# Point mutations in a nanobody designed against a DUF7770 protein

The target was a DUF7770 domain-containing protein from Eurotiomycetidae.

Target sequence: MSFNPVHFVPASEKASMLALPVRSILAVGHRQKADTNHWCLYLSTPQNTSVRIDCQPSYSVPSTVLPGGSKANVVISRLNCPVSMEAEKSFDLAVKPNLTAADVYNTIIEHNRHKYEFDSEGVGCRCWTSGQLDFLLQQQILTNASEVAAVKEGILKLWPAGTPLALDQGAYYQ

Starting nanobody (VHH), numbered sequentially rather than by an antibody scheme: DVQLVESGGGLVQPGGSLRLSCAASESTFSNGIMAWYRQGPGEQRELVAVILSSGTAFYADSVKGRFTISRDNAKNMVYLLMSNLRPEDTAVYYCNRYGREPWGQGTQVTVSS

In silico complex, binder last:
Amino acid sequence: MSFNPVHFVPASEKASMLALPVRSILAVGHRQKADTNHWCLYLSTPQNTSVRIDCQPSYSVPSTVLPGGSKANVVISRLNCPVSMEAEKSFDLAVKPNLTAADVYNTIIEHNRHKYEFDSEGVGCRCWTSGQLDFLLQQQILTNASEVAAVKEGILKLWPAGTPLALDQGAYYQ
Amino acid sequence: DVQLVESGGGLVQPGGSLRLSCAASESTFSNGIMAWYRQGPGEQRELVAVILSSGTAFYADSVKGRFTISRDNAKNMVYLLMSNLRPEDTAVYYCNRYGREPWGQGTQVTVSS
């Protein structure tokens, strides 16, 4: 009946992904063709692997708040590398001790941060990412406010050039 | 336009050390994720180490604890300090922007007794 925005890739590894210790969180901007960057979070896990949390427009599931938009898919992927090859700019964020991927995931879900929508142009990932940084700092998962501020400034730029890029807006739904 | 020039390779005995250097021509080097790769005889090119723009580094298991990647953003340089070298470290070493074209010529490291 209701839409489930969260998808684990691969789905069979959900439990093993969530059990992984997280040594830091990376906020990463990726090159895109449309004069923007796609931003998402990587949970740095042992042996140079990562769990990527990536908020994407579904395009097919209609929004309820934003006219003409779509509900987000939040894709949680197990990667055998620290960041994808498409990564262009990265920022390191210190985390509290003894953090697991489950702690990050459960905090996001329990506060409905996964219930998000993109506008009719399919933009909003930079807004979502910026918002999660503030939220994770408030929840004391992230421990360094200056690092969060630096990332939020970085999100307002088009990488690799570093030229200004105004933040687009998304919305949360219930 | 990005040009990459690797240097510092050579012949070294097992247990020895070398420091590889990579000069990058790209004016926005400090924004990039840089890596060292290597290609042994008859092998595919493999990732050795990654360094984020922040200086945070990641290593292949085969070199962890023996190799150190570093960067000097003011000079647009990336380095690979290799210590306790083993014959299996013999390869052409390439500096690269995390798997992106173009590739440099590489620098040969030969570890033999």

All structures and binding effects described here were predicted by computation, and none was measured.

## G99L

Gly99, in the nanobody's CDR3, only grazed Met85 of the target. The leucine mutant ranked worse than the starting design, which remained the template. It could not be placed on the target with confidence. Glycine permits tight turns and close approaches, so a side chain here may have strained the loop or crowded the target.

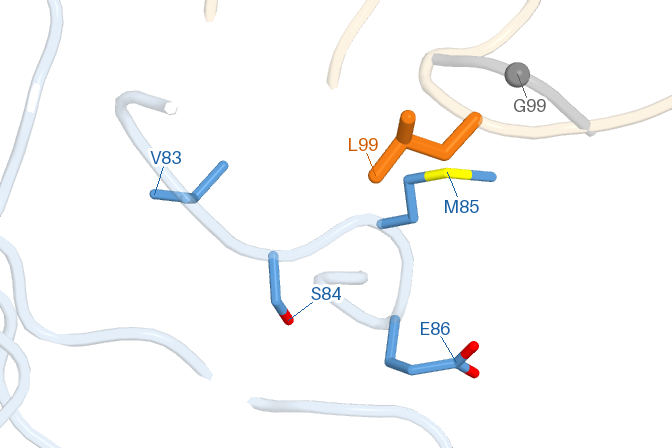
G99L overlaid on the template's pose, with the old residue in gray, the new one in orange and target residues Val83 to Glu86 in blue. In every panel, a dashed line is a polar contact in that particular model; the discussion ignores those that don't recur across predictions.

## I33T

In CDR1, Ile33 packed against the target's Ala87. Replacing it with threonine was predicted to be very harmful, and the mutation was dropped. No reliable binding mode emerged, but the smaller, more polar side chain probably covered the alanine less well.

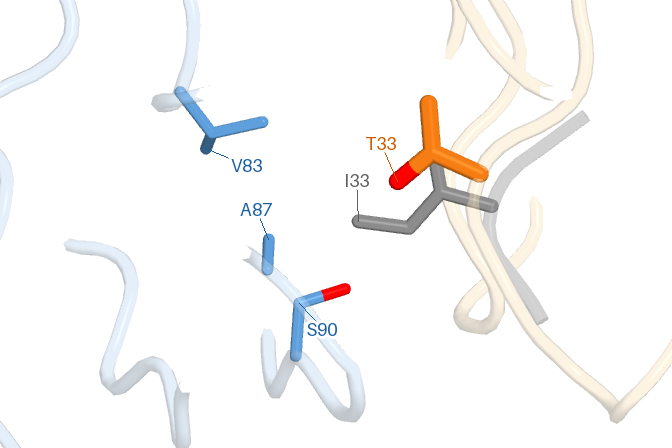
I33T beside target residues Val83, Ala87 and Ser90.

## R100T

Arg100 of CDR3 formed a salt bridge with target Glu88 and a hydrogen bond to the backbone of Ala87, while lying close to the like charge of target Arg31. With threonine, the modelled interaction got stronger, and this mutant became the template.

Thr100 only brushed Arg31, but the backbone of binder Tyr98 gained a hydrogen bond to that residue. Binder Ser53 lost its bond to the backbone of target Ser90. In this setting, relief of charge repulsion and the new backbone bond may have outweighed the contacts given up.

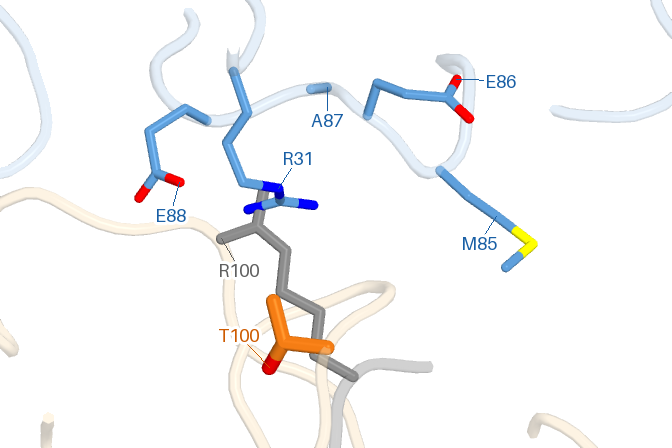
R100T with target residues Arg31, Ala87 and Glu88.

## N31Y

The binder's Asn31, in CDR1, rested against target Trp159 and hydrogen-bonded to the backbone of Pro160. Tyrosine brought a predicted loss and was not kept. Tyr31 made neither contact and only skimmed target Lys89, although binder Ser53 regained its bond to the Ser90 backbone. The ring was probably too bulky to sit where the short amide had been.

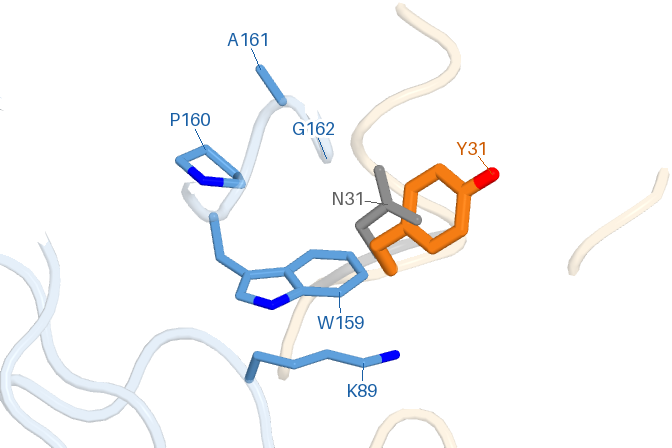
N31Y with target residues Lys89, Trp159 and Pro160.

## G99F

Gly99 of CDR3, in marginal contact with target Arg31 and Met85, was changed to phenylalanine. This mutant ranked far worse, leaving the template unchanged. As with leucine, its position on the target was uncertain. The two results suggested that this part of the loop had little room for a large hydrophobic group, or relied on the backbone freedom of glycine.

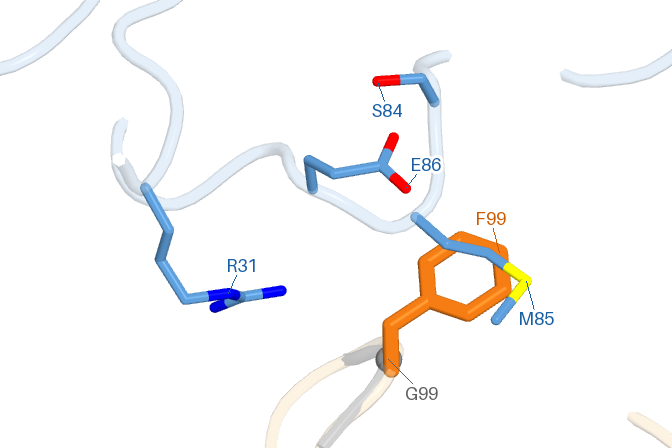
G99F overlaid on the template's pose, near target residues Arg31, Ser84, Met85 and Glu86.

## S53D+T56R+F58W

Three CDR2 residues changed together. Ser53 had packed against target Lys89, Thr56 had hydrogen-bonded to target Asp92, and Phe58 had lain against target Asn48 and Pro82. The combination was predicted to be helpful and joined R100T in the template.

Asp53 formed a salt bridge with Lys89, packed against both Lys89 and Ser90, and hydrogen-bonded to the backbone and side chain of Ser90. Arg56 paired with Asp92 in a second salt bridge and made hydrogen bonds to target Ser24 and Ser44. Trp58 kept the phenylalanine's contacts and extended to target Val83. Elsewhere in the binder, Thr100 settled against target Arg31, while the Tyr59 backbone lost a hydrogen bond to Asn48.

Matching two target charges with opposite ones and enlarging the aromatic surface were plausible sources of the gain, but no single mutation could be credited.

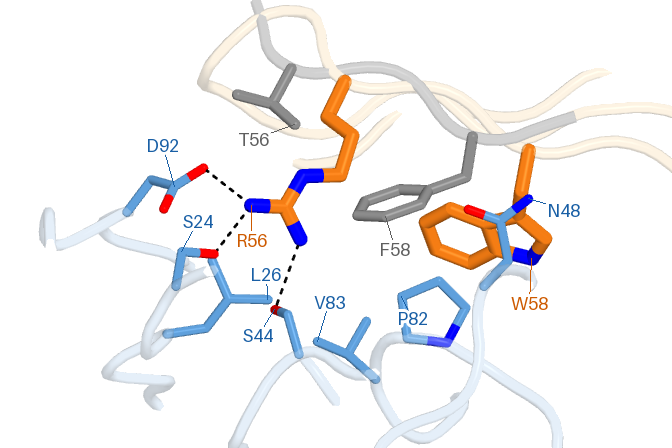
F58W and T56R with target residues Ser24, Ser44, Asn48, Pro82, Val83 and Asp92.

## N31Q

In the updated template, binder Asn31 hydrogen-bonded to target Lys89 through its backbone. Lengthening it to glutamine was predicted to be harmless but no improvement, so asparagine stayed. Gln31 had no lasting contact with the target, and binder Thr100 no longer packed against target Arg31. Neither lost contact appeared to contribute much.

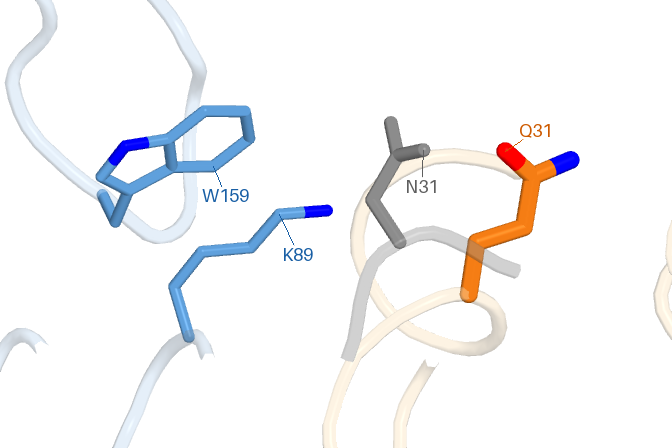
N31Q near target residues Lys89 and Trp159.

## T28S

Thr28 of CDR1 made only glancing contact with target Pro160 and Ala161. The serine mutant ranked about level with the template and was not adopted. Ser28 still brushed Pro160, which suggested that the threonine's methyl group did little at this edge of the interface.

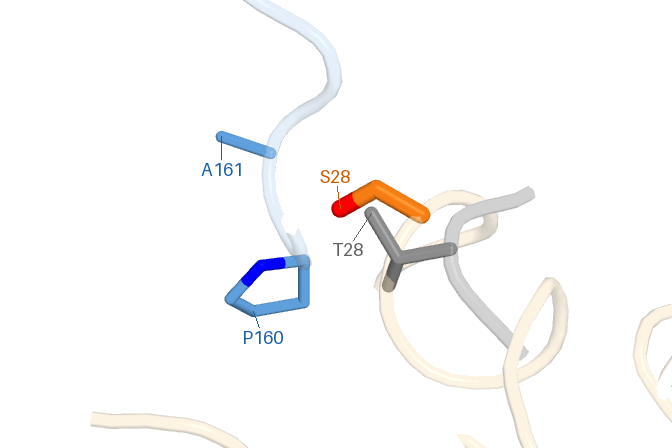
T28S beside target residues Pro160 and Ala161.

## T100R

This mutation restored the original CDR3 arginine in place of Thr100, which had packed against target Arg31. The modelled interaction was essentially unchanged, and threonine was retained.

Arg100 recovered both its salt bridge with target Glu88 and its unfavorable proximity to Arg31, and the two may have roughly cancelled. The earlier advantage of threonine therefore seemed to depend on context, since it was no longer evident with the altered CDR2.

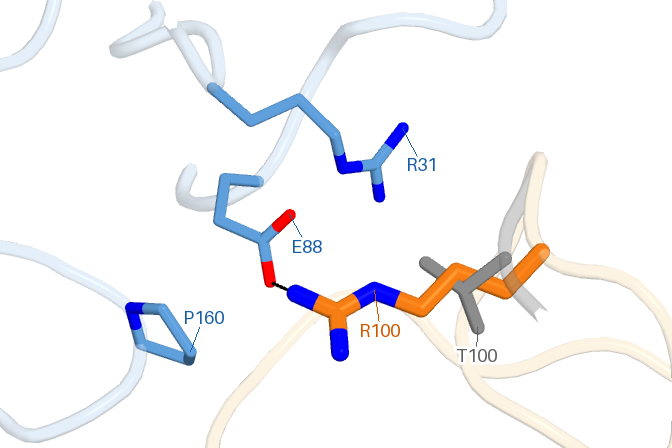
T100R with target residues Arg31, Glu88 and Pro160.

## R56G

Arg56 of CDR2 held a salt bridge with target Asp92 and hydrogen bonds to Ser24 and Ser44. Removing its side chain caused a large predicted loss, and the template kept arginine.

Gly56 made no stable contact, and binder Trp58 lost its packing against target Val83. A restored hydrogen bond from the binder's Tyr59 backbone to target Asn48 did not compensate. The likely cause was the missing polar network, perhaps compounded by a more flexible loop.

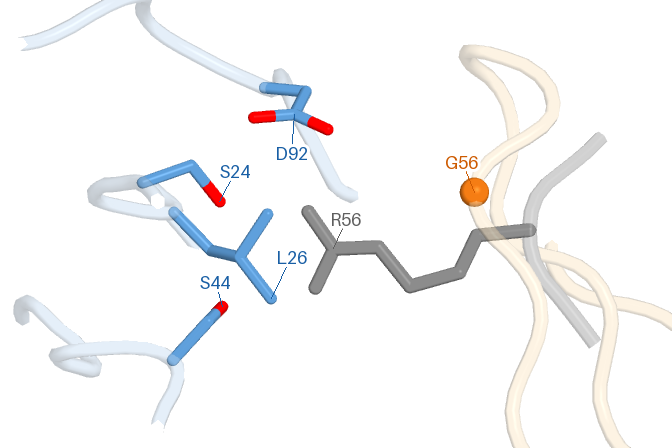
R56G with target residues Ser24, Leu26, Ser44 and Asp92.

## R56Y

The same arginine, linking target Ser24, Ser44 and Asp92, was next exchanged for tyrosine. The modelled interaction became much weaker, and the mutant was set aside. Its binding mode was too uncertain to assign contacts. Bulk and a single hydroxyl apparently could not replace a flexible, positively charged side chain able to donate several hydrogen bonds.

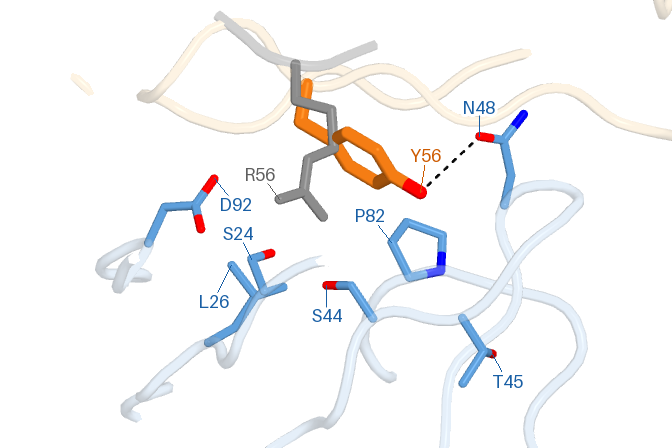
R56Y amid target residues Ser24, Ser44, Asn48, Pro82 and Asp92.

## D53S+R56T+Y98L

Two CDR2 reversions were combined with a CDR3 mutation. Asp53 had engaged target Lys89 and Ser90, and Arg56 had engaged target Ser24, Ser44 and Asp92. Tyr98 had lain along target Val83, Ser84 and Met85, with one hydrogen bond to the Val83 backbone and another from its own backbone to target Arg31.

The triple mutant ranked far below the template and was discarded. No dependable pose was found. It removed the charges behind two salt bridges together with an aromatic ring, so the loss could not be divided among the mutations.

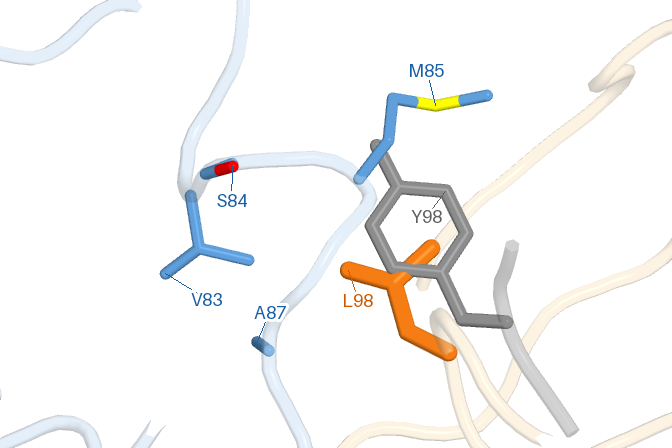
Y98L with target residues Val83, Ser84, Met85 and Ala87.

## T28I+D53S+Y98F

This mutant altered one residue in each CDR. Thr28 had grazed target Pro160 and Ala161, Asp53 had bonded to Lys89 and Ser90, and Tyr98 had covered Val83 to Met85. Together the mutations were predicted to be very harmful, and none was carried forward.

The complex could not be modelled with confidence. Phenylalanine preserved the ring at position 98 but lacked the hydroxyl for bonding to the Val83 backbone, and serine could not form a salt bridge with Lys89. Either could have mattered, and an effect of Ile28 was not excluded.

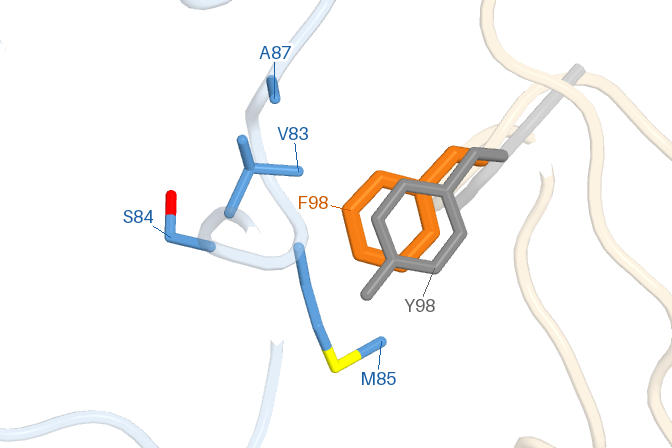
Y98F beside target residues Val83, Ser84, Met85 and Ala87.

## Y59D

Tyr59 of CDR2 had no persistent contact with the target in this template. Changing it to aspartate gave a predicted gain, and the mutant became the new template.

Asp59 did not engage the target either. Binder Trp58 lost its packing against target Val83, as did binder Thr100 against target Arg31. The contacts therefore did not explain the improvement.

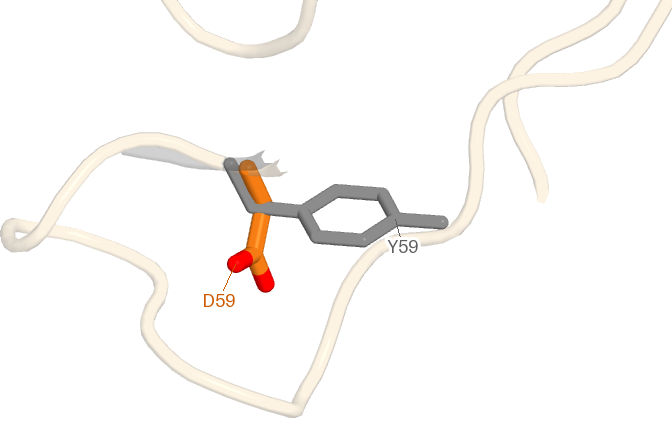
Y59D, with no target residue near enough to be drawn.

## Y98M

Tyr98 of CDR3, which packed along target Val83 to Met85 and hydrogen-bonded to Val83 and Arg31, was now mutated alone. Methionine made the modelled interaction much weaker, so tyrosine stayed.

Met98 kept the backbone bond to Arg31 and the packing against Met85, but lost Val83 and Ser84. New contacts appeared in CDR2: Leu52 packed against target Val83, the Ala57 backbone bonded to target Asn48, and Trp58 bonded to the backbone of target Asn80. These did not offset the loss, suggesting that the tyrosine's combination of a flat ring and a hydroxyl was particularly suited to this target loop.

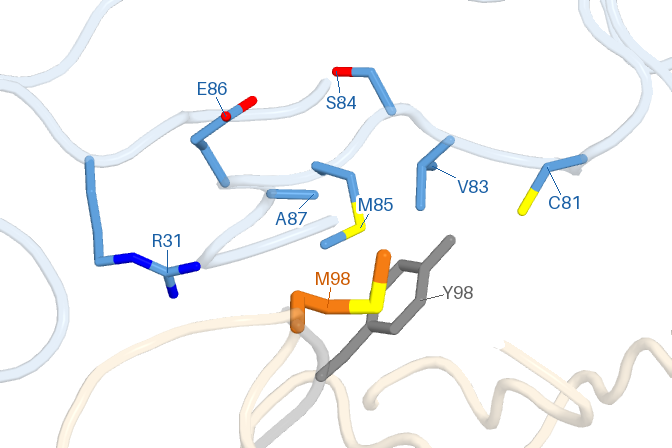
Y98M with target residues Arg31, Val83, Ser84 and Met85.

## D53V

Asp53 of CDR2 packed against target Lys89, formed a salt bridge with it, and hydrogen-bonded to the backbone and side chain of Ser90. A large predicted loss followed its replacement by valine, and the mutation was rejected. The mutant had no well-defined placement on the target. Valine offers neither a charge nor side-chain hydrogen bonds, so it probably left these polar groups without a partner.

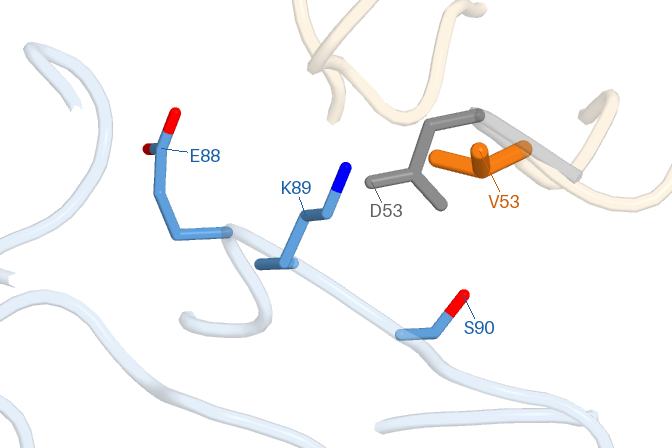
D53V beside target residues Glu88, Lys89 and Ser90.

## L52Q

Leu52 of CDR2 was in light contact with target Leu26, Val83 and Ser90. The glutamine mutant ranked far worse, and the template was retained.

Gln52 formed a hydrogen bond to Ser90, while neighboring Asp53 lost its own bonds to that residue. Binder Ile33 also lost its packing against target Lys89, although Thr100 regained contact with target Arg31. Glutamine may have competed with Asp53 for Ser90 while placing a polar amide beside two hydrophobic side chains. An added hydrogen bond could thus cost more than it contributed.

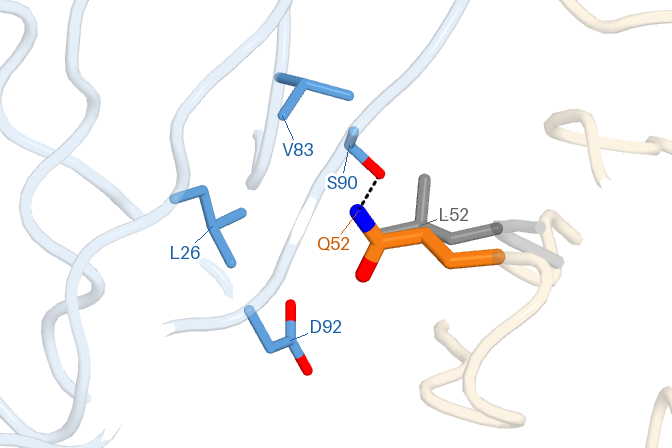
L52Q with target residues Leu26, Val83, Ser90 and Asp92.

## The final design: S53D+T56R+F58W+Y59D+R100T

The best design overall was the template reached with Y59D. It ranked far better than the starting nanobody, and its interface was predicted with confidence.

Final sequence: DVQLVESGGGLVQPGGSLRLSCAASESTFSNGIMAWYRQGPGEQRELVAVILDSGRAWDADSVKGRFTISRDNAKNMVYLLMSNLRPEDTAVYYCNRYGTEPWGQGTQVTVSS

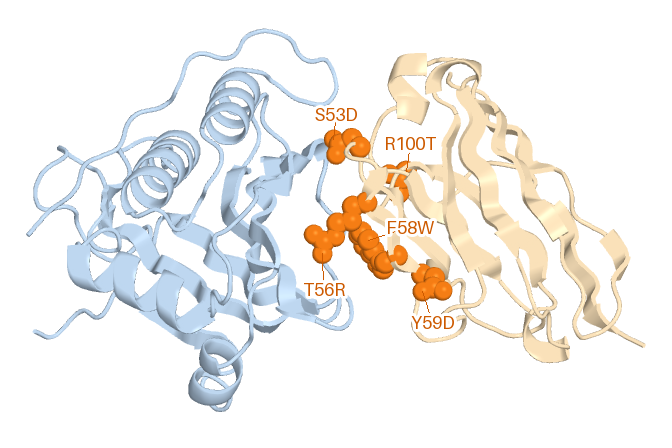
The final complex, with the target in pale blue, the binder in pale orange and the side chains that differ from the start as orange spheres.

The predictions favored a binder that matched the charges on the target's strand from Glu88 to Asp92. Aspartate suited binder position 53, where it engaged Lys89 and Ser90. Binder Arg97 paired with Glu88 despite lying near target Arg31, although it was never varied. Arginine was strongly preferred over glycine or tyrosine at position 56, even though the final model retained only its hydrogen bond to target Ser44 and not the salt bridge with Asp92.

For packing, the predictions favored binder Tyr98 along target Val83 to Met85 and a hydrophobic Ile33 against target Ala87 to Lys89. Binder Trp58 supplied an aromatic face for target Asn48 and Pro82, but was not tested alone. Asp59 helped for reasons the contacts did not reveal, the benefit of Thr100 depended on context, and binder positions 28 and 31 tolerated conservative mutations.

The changes predicted to be worth avoiding were bulky side chains at binder positions 31 and 99, polar replacements for Ile33 or Leu52, loss of the charge at position 53 or 56, and removal of the tyrosine at position 98.